Student: The target is the bacterial transcription elongation factor GreAB: MDNKIFITEKDYLRLTNLLKNLEVEPDILENLEIEIERASILSDDEVPAGLVTMNSTVEYEDLSSGKVTTITIIYPGNETSAGKNISILAPLGSALLGLREGQEINWKFPSGETRRLRVLNVKYQPEANGDWRL

The starting design is an 88-residue minibinder: SRIAREVRAILARLKAAKTNEERFAIFLEFAAYAAGNALRKVKDALTEFSRENPDGDEDTYLVVQNMLAAIYRLIILALRNGIDPDAQ

This is the structural model for those sequences.
Amino acid sequence: MDNKIFITEKDYLRLTNLLKNLEVEPDILENLEIEIERASILSDDEVPAGLVTMNSTVEYEDLSSGKVTTITIIYPGNETSAGKNISILAPLGSALLGLREGQEINWKFPSGETRRLRVLNVKYQPEANGDWRL
Amino acid sequence: SRIAREVRAILARLKAAKTNEERFAIFLEFAAYAAGNALRKVKDALTEFSRENPDGDEDTYLVVQNMLAAIYRLIILALRNGIDPDAQ
Repeated sequence: MDNKIFITEKDYLRLTNLLKNLEVEPDILENLEIEIERASILSDDEVPAGLVTMNSTVEYEDLSSGKVTTITIIYPGNETSAGKNISILAPLGSALLGLREGQEINWKFPSGETRRLRVLNVKYQPEANGDWRL
Repeated sequence: SRIAREVRAILARLKAAKTNEERFAIFLEFAAYAAGNALRKVKDALTEFSRENPDGDEDTYLVVQNMLAAIYRLIILALRNGIDPDAQ
């Protein structure tokens, strides 16, 4: 029932700049642009610790299988071998951004299959740890 | 096609990978391959692989999603530098 998503002002500014750089590829723009347009923008002092922000490490459950996965949501080019990561340009990355702990969303695999995902825990959020430069 | 065959070979190794380190190494190999080839053809081959492998494990699909994101970034960089992303 809770369809609200929230994006920090920092992430909003960076994501809108990224979208300007991507406007020549409409497939990517549609998914991420829709997410940003429906989001409520939070000032720095409003950011709850359980919010999925850029560079957050989040634990989510696939409710159909019960599988639990931990990933970090990253900007393009920041891929590493340290843990699992997903680009914000990928559908899963954009789907998780702005959710809070306990929130669920439908996510469509590239195969076309839709899965129900639940955010279990934001294990690391830069803002909660004072890492506002991330 | 050659691009389709080579992309499929990279992705077959991705499906067989057992560790996150192996998957990251394959991601880097893919990004290097994509940067040297016709980017939209590489994208099409990757998209076709996803369609052909609907039962793939989550670890494979996470890397494939990052591969798609990397291709889009490479296309943008090419266009910004006046390079045809579909050349070669």

Where do they meet?

Tutor: Mainly along the binder's fourth helix, which runs past target Ile86 to Leu92 and Asn21 to Ile28. Its second helix touches the target loop around Thr80. All structures and binding effects here are predictions, not measurements.

Student: Does the binder mutant Arg73→Tyr enhance binding?

Tutor: Yes, predicted binding improves greatly, making this the best design so far. On the fourth helix, arginine touches only target Pro76, while tyrosine also reaches Leu18 and Leu89. A ring probably suits this nonpolar patch better than a charge.

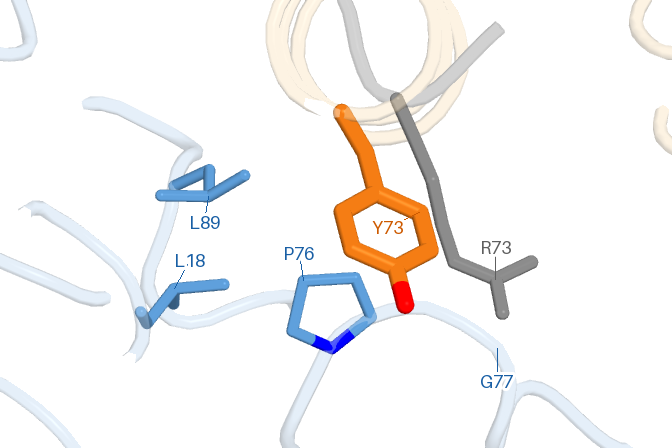
Arg73→Tyr, with the old side chain gray, the new one orange, and target Leu18, Pro76 and Leu89 blue. Dashes in these pictures mark polar contacts in a single prediction; the text goes by what most predictions agree on, which may be fewer bonds.

Student: Keeping Tyr73, how does Ala69→Leu change binding?

Tutor: It sharply erodes predicted binding. Alanine, a helical turn from Tyr73, sits against target Leu89 and Ala90. With leucine, the binder cannot be placed reliably, perhaps for lack of room.

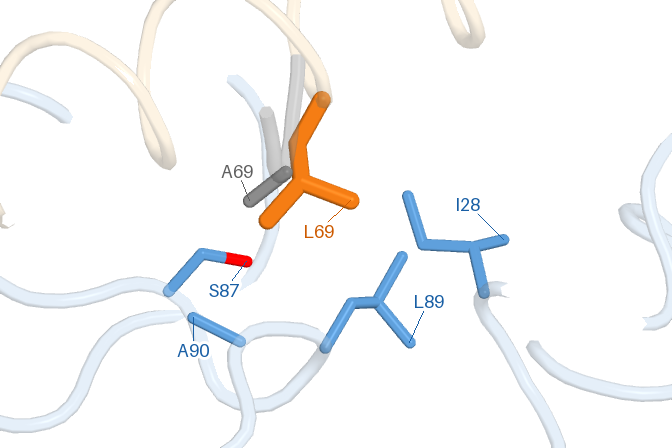
Ala69→Leu beside target Ile28, Leu89 and Ala90.

Student: Does Phe24→Trp with Ile76→Met gain or lose affinity?

Tutor: It loses predicted affinity. Tryptophan on the second helix keeps phenylalanine's contacts with target Glu79, Thr80 and Ser81, and methionine adds target Asn21 to Leu22. But the binder shifts, and its Gln65 loses a hydrogen bond to target Leu92. Neither replacement can be blamed alone.

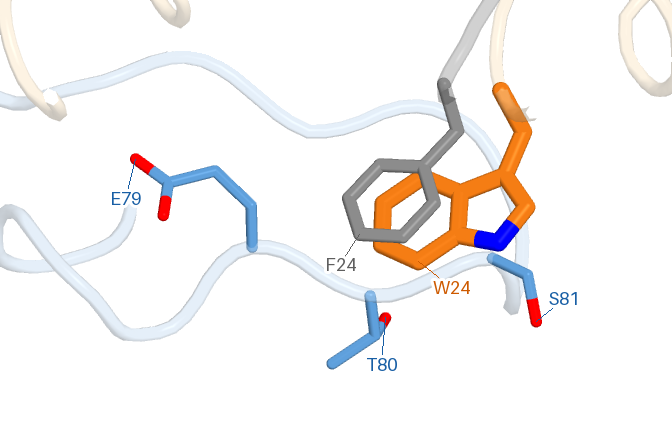
Phe24→Trp beside target Glu79, Thr80 and Ser81.

Student: Does Ala69→Tyr enhance binding?

Tutor: No, modelled binding falls steeply. Tyrosine adds target Ile28 and Pro91 to alanine's contacts, but binder Gln65 loses its hold on target Ile86, Leu92 and Trp107. As with leucine, bulk here seems to stop the helix from seating closely.

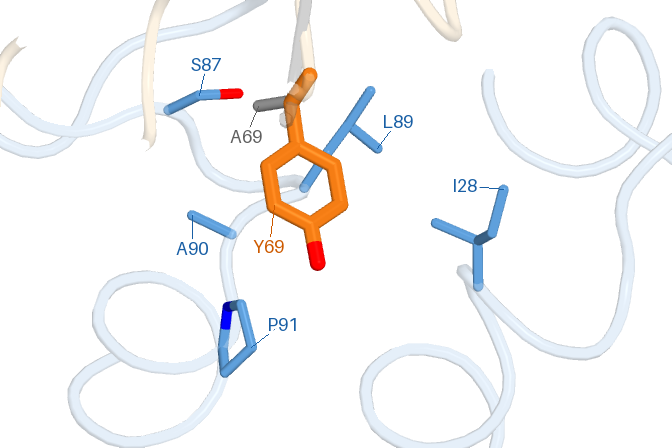
Ala69→Tyr among target Ile28, Leu89, Ala90 and Pro91.

Student: What does Asn66→Met do to binding?

Tutor: It erodes predicted binding severely. This fourth-helix asparagine rests on target Ile86 and hydrogen-bonds to the backbone of Asn85 and Ser87. Methionine touches target Glu79 instead and lacks the amide for those bonds, which likely explains the loss.

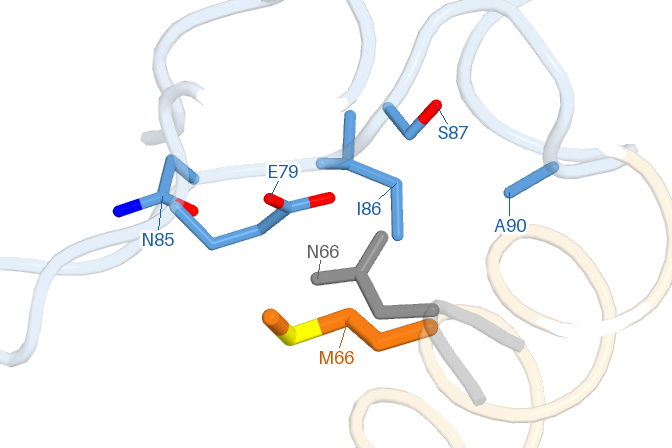
Asn66→Met near target Glu79, Asn85, Ile86 and Ser87.

Student: Does Tyr72→Glu with Tyr73→Arg gain or lose affinity?

Tutor: It loses a great deal of computed affinity. Glutamate still touches target Ile28, but arginine gives up target Leu18 and Leu89. Undoing Tyr73 could account for the drop, so glutamate's share is unclear.

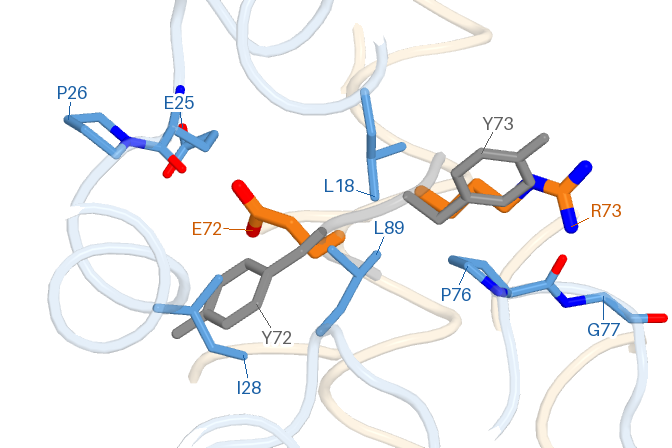
Tyr72→Glu and Tyr73→Arg near target Leu18, Ile28, Pro76 and Leu89.

Student: Does Ile76→Gly with Arg80→Tyr enhance binding?

Tutor: No, predicted binding is essentially unaltered. Late in the fourth helix, glycine trades contact with target Leu22 for a backbone hydrogen bond to Glu23. Tyrosine drops arginine's bonds to the target backbone at Asn17 and Leu18, and lies against Asn21 and Leu22. The exchanges may cancel.

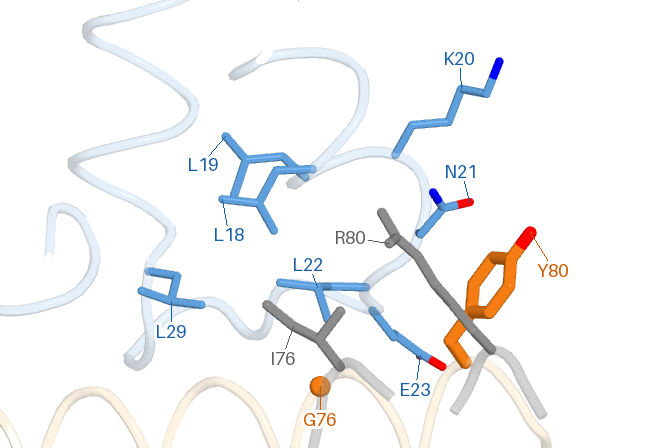
Ile76→Gly and Arg80→Tyr near target Leu18, Asn21, Leu22 and Glu23.

Student: How does Phe24→Tyr change binding?

Tutor: It leaves modelled binding about as is. The ring stays against target Glu79 to Ser81, and its hydroxyl bonds to the Glu79 backbone, perhaps merely replacing a bond to water.

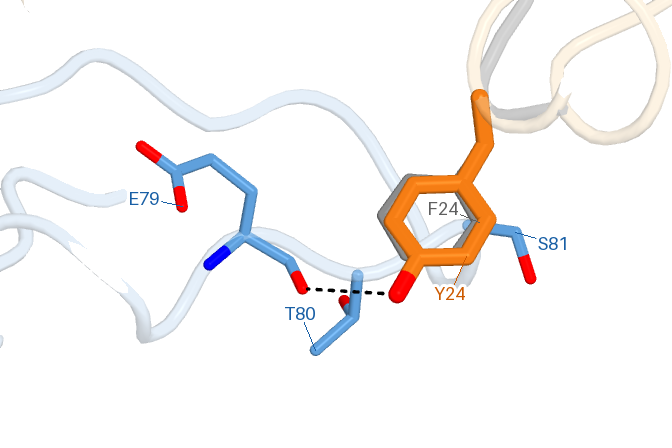
Phe24→Tyr beside target Glu79, Thr80 and Ser81.

Student: Does Phe24→His gain or lose affinity?

Tutor: Neither; expected affinity is about the same. Histidine covers the same three target residues, so a smaller, more polar ring appears sufficient. Phe24 stays.

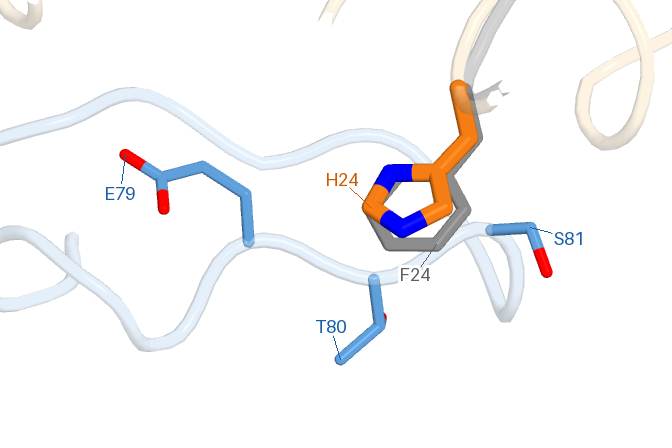
Phe24→His beside target Glu79, Thr80 and Ser81.

Student: Does Leu68→Tyr with Ile76→Ser enhance binding?

Tutor: Yes, it enhances predicted binding, and both fourth-helix replacements enter the best design so far. Leu68 has no consistent partner, whereas tyrosine reaches target Pro91 and Pro110, and prolines often pair well with aromatic rings. Serine keeps isoleucine's contact with target Leu22 and adds hydrogen bonds to the Glu23 backbone. Binder Arg51 also gains a bond to target Ser111. Either replacement, or both, could be responsible.

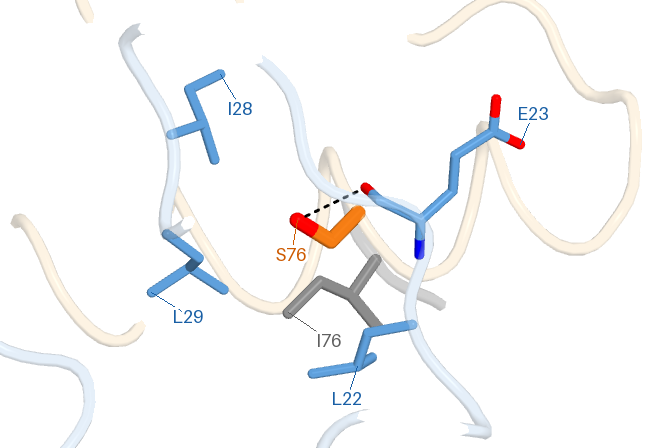
Ile76→Ser near target Leu22 and Glu23, with the old binder overlaid on the new pose.

Student: On that design, how does Phe24→Ser change binding?

Tutor: It erodes computed binding. Serine bonds to the backbone of target Thr80 but no longer covers Glu79 or Ser81. One hydrogen bond apparently cannot replace a ring's broad surface.

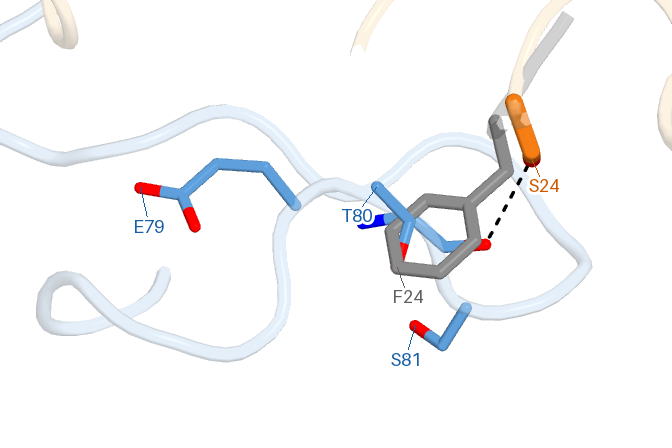
Phe24→Ser beside target Glu79, Thr80 and Ser81.

Student: Does Arg40→Asn gain or lose affinity?

Tutor: Predicted affinity drops sharply. Arginine reaches from the third helix to form a salt bridge with target Glu25. Shorter, neutral asparagine finds no lasting partner, suggesting that reach and charge matter here.

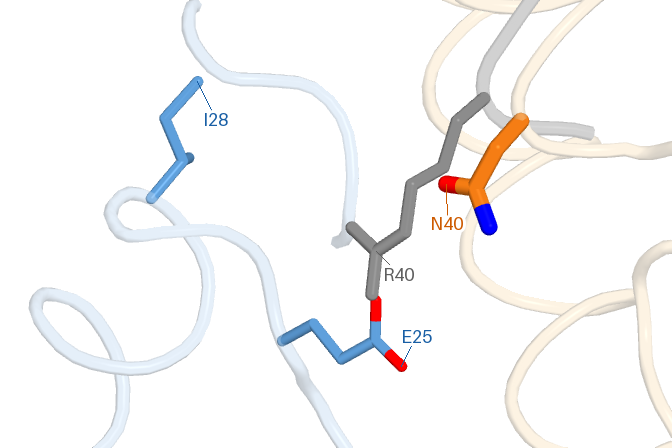
Arg40→Asn near target Glu25 and Ile28.

Student: Does Tyr61→Trp with Ser76→His enhance binding?

Tutor: No, it greatly reduces modelled binding. Tyr61, early in the fourth helix, only grazes the target, while tryptophan meets target Leu92, Phe109 and Arg115. Histidine, like serine, contacts target Leu22 and Glu23, and adds a bond to Asn21. However, binder Tyr68 and Tyr72 both lose target Pro91, so added bulk at either position may disturb the packing between them.

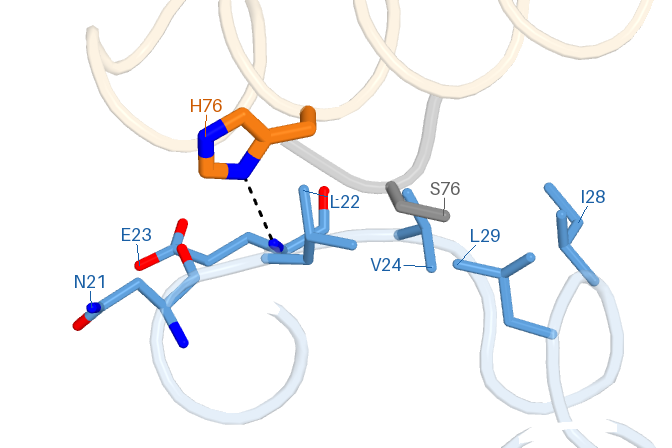
Ser76→His near target Asn21, Leu22 and Glu23.

Student: What does Gly56→Leu do to binding?

Tutor: It boosts predicted binding and joins the best design so far. The contacts don't explain why: in this binder loop, both residues merely brush target Lys67.

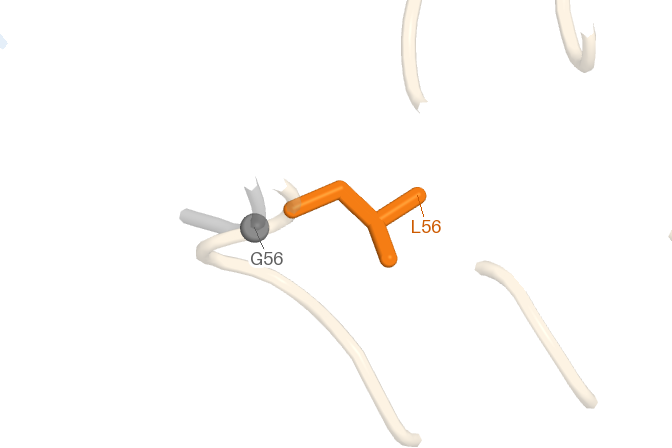
Gly56→Leu, with no target residue close enough to be drawn.

Student: Does Ala69→Gly with Ser76→Ile gain or lose affinity?

Tutor: Neither; computed affinity is roughly unchanged, so Ala69 and Ser76 stay. Glycine loosens contact with target Leu89 and Ala90, while isoleucine exchanges the bonds to target Glu23 for nonpolar contact with Leu29 and Leu89. Gains and losses may balance.

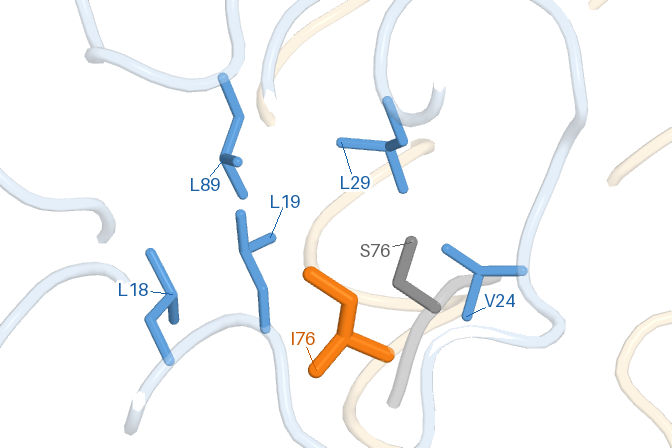
Ser76→Ile near target Leu29 and Leu89, with the old binder overlaid on the new pose.

Student: Does Gln65→Phe enhance binding?

Tutor: No, predicted binding is far weaker. This fourth-helix glutamine lies against target Pro91 and bonds to the Leu92 backbone. Phenylalanine touches target Pro91, Trp107 and Pro110 but cannot make that bond, and binder Arg40 loses its salt bridge too. The amide probably helps position the binder.

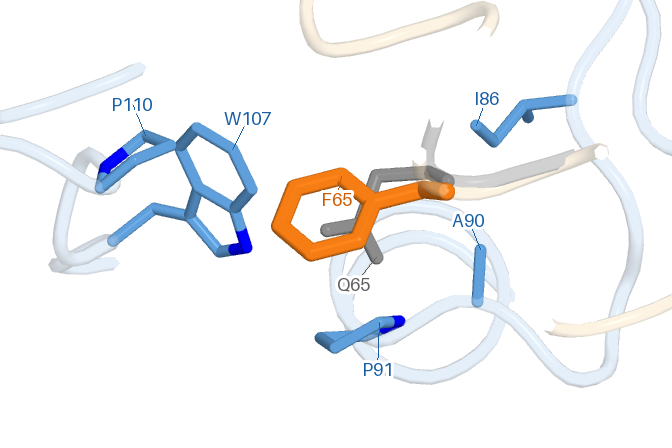
Gln65→Phe near target Pro91, Trp107 and Pro110, with the old binder overlaid on the new pose.

Student: Which design is best overall?

Tutor: The one carrying Gly56→Leu, Leu68→Tyr, Arg73→Tyr and Ile76→Ser, predicted to bind far better than the start: SRIAREVRAILARLKAAKTNEERFAIFLEFAAYAAGNALRKVKDALTEFSRENPDLDEDTYLVVQNMYAAIYYLISLALRNGIDPDAQ

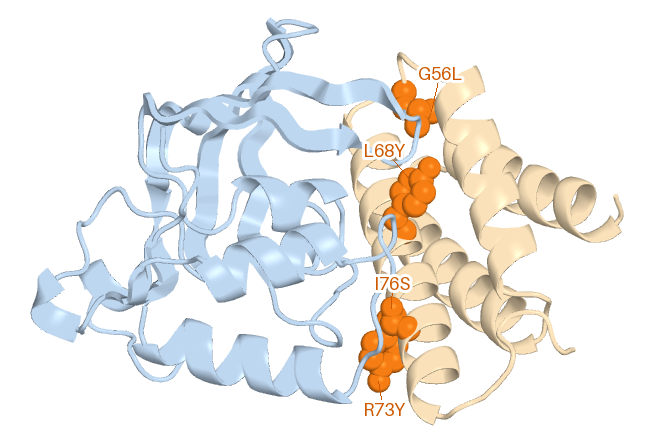
The final complex, with the target pale blue, the binder pale orange, and side chains that differ from the start as orange spheres.

Student: So what does this target want from a binder?

Tutor: The predictions favor amides at binder positions 65 and 66 to bond with the target backbone, arginine at 40 to pair with target Glu25, and tyrosine at 73 against the nonpolar patch around target Leu89. On the binder, they also favor a moderate ring at 24, tyrosine at 68 together with serine at 76, and leucine at 56, though 76 accepts other residues in some combinations. They argue against bulk at 69, dropping the ring at 24, and trading the backbone-bonding amides for hydrophobic side chains.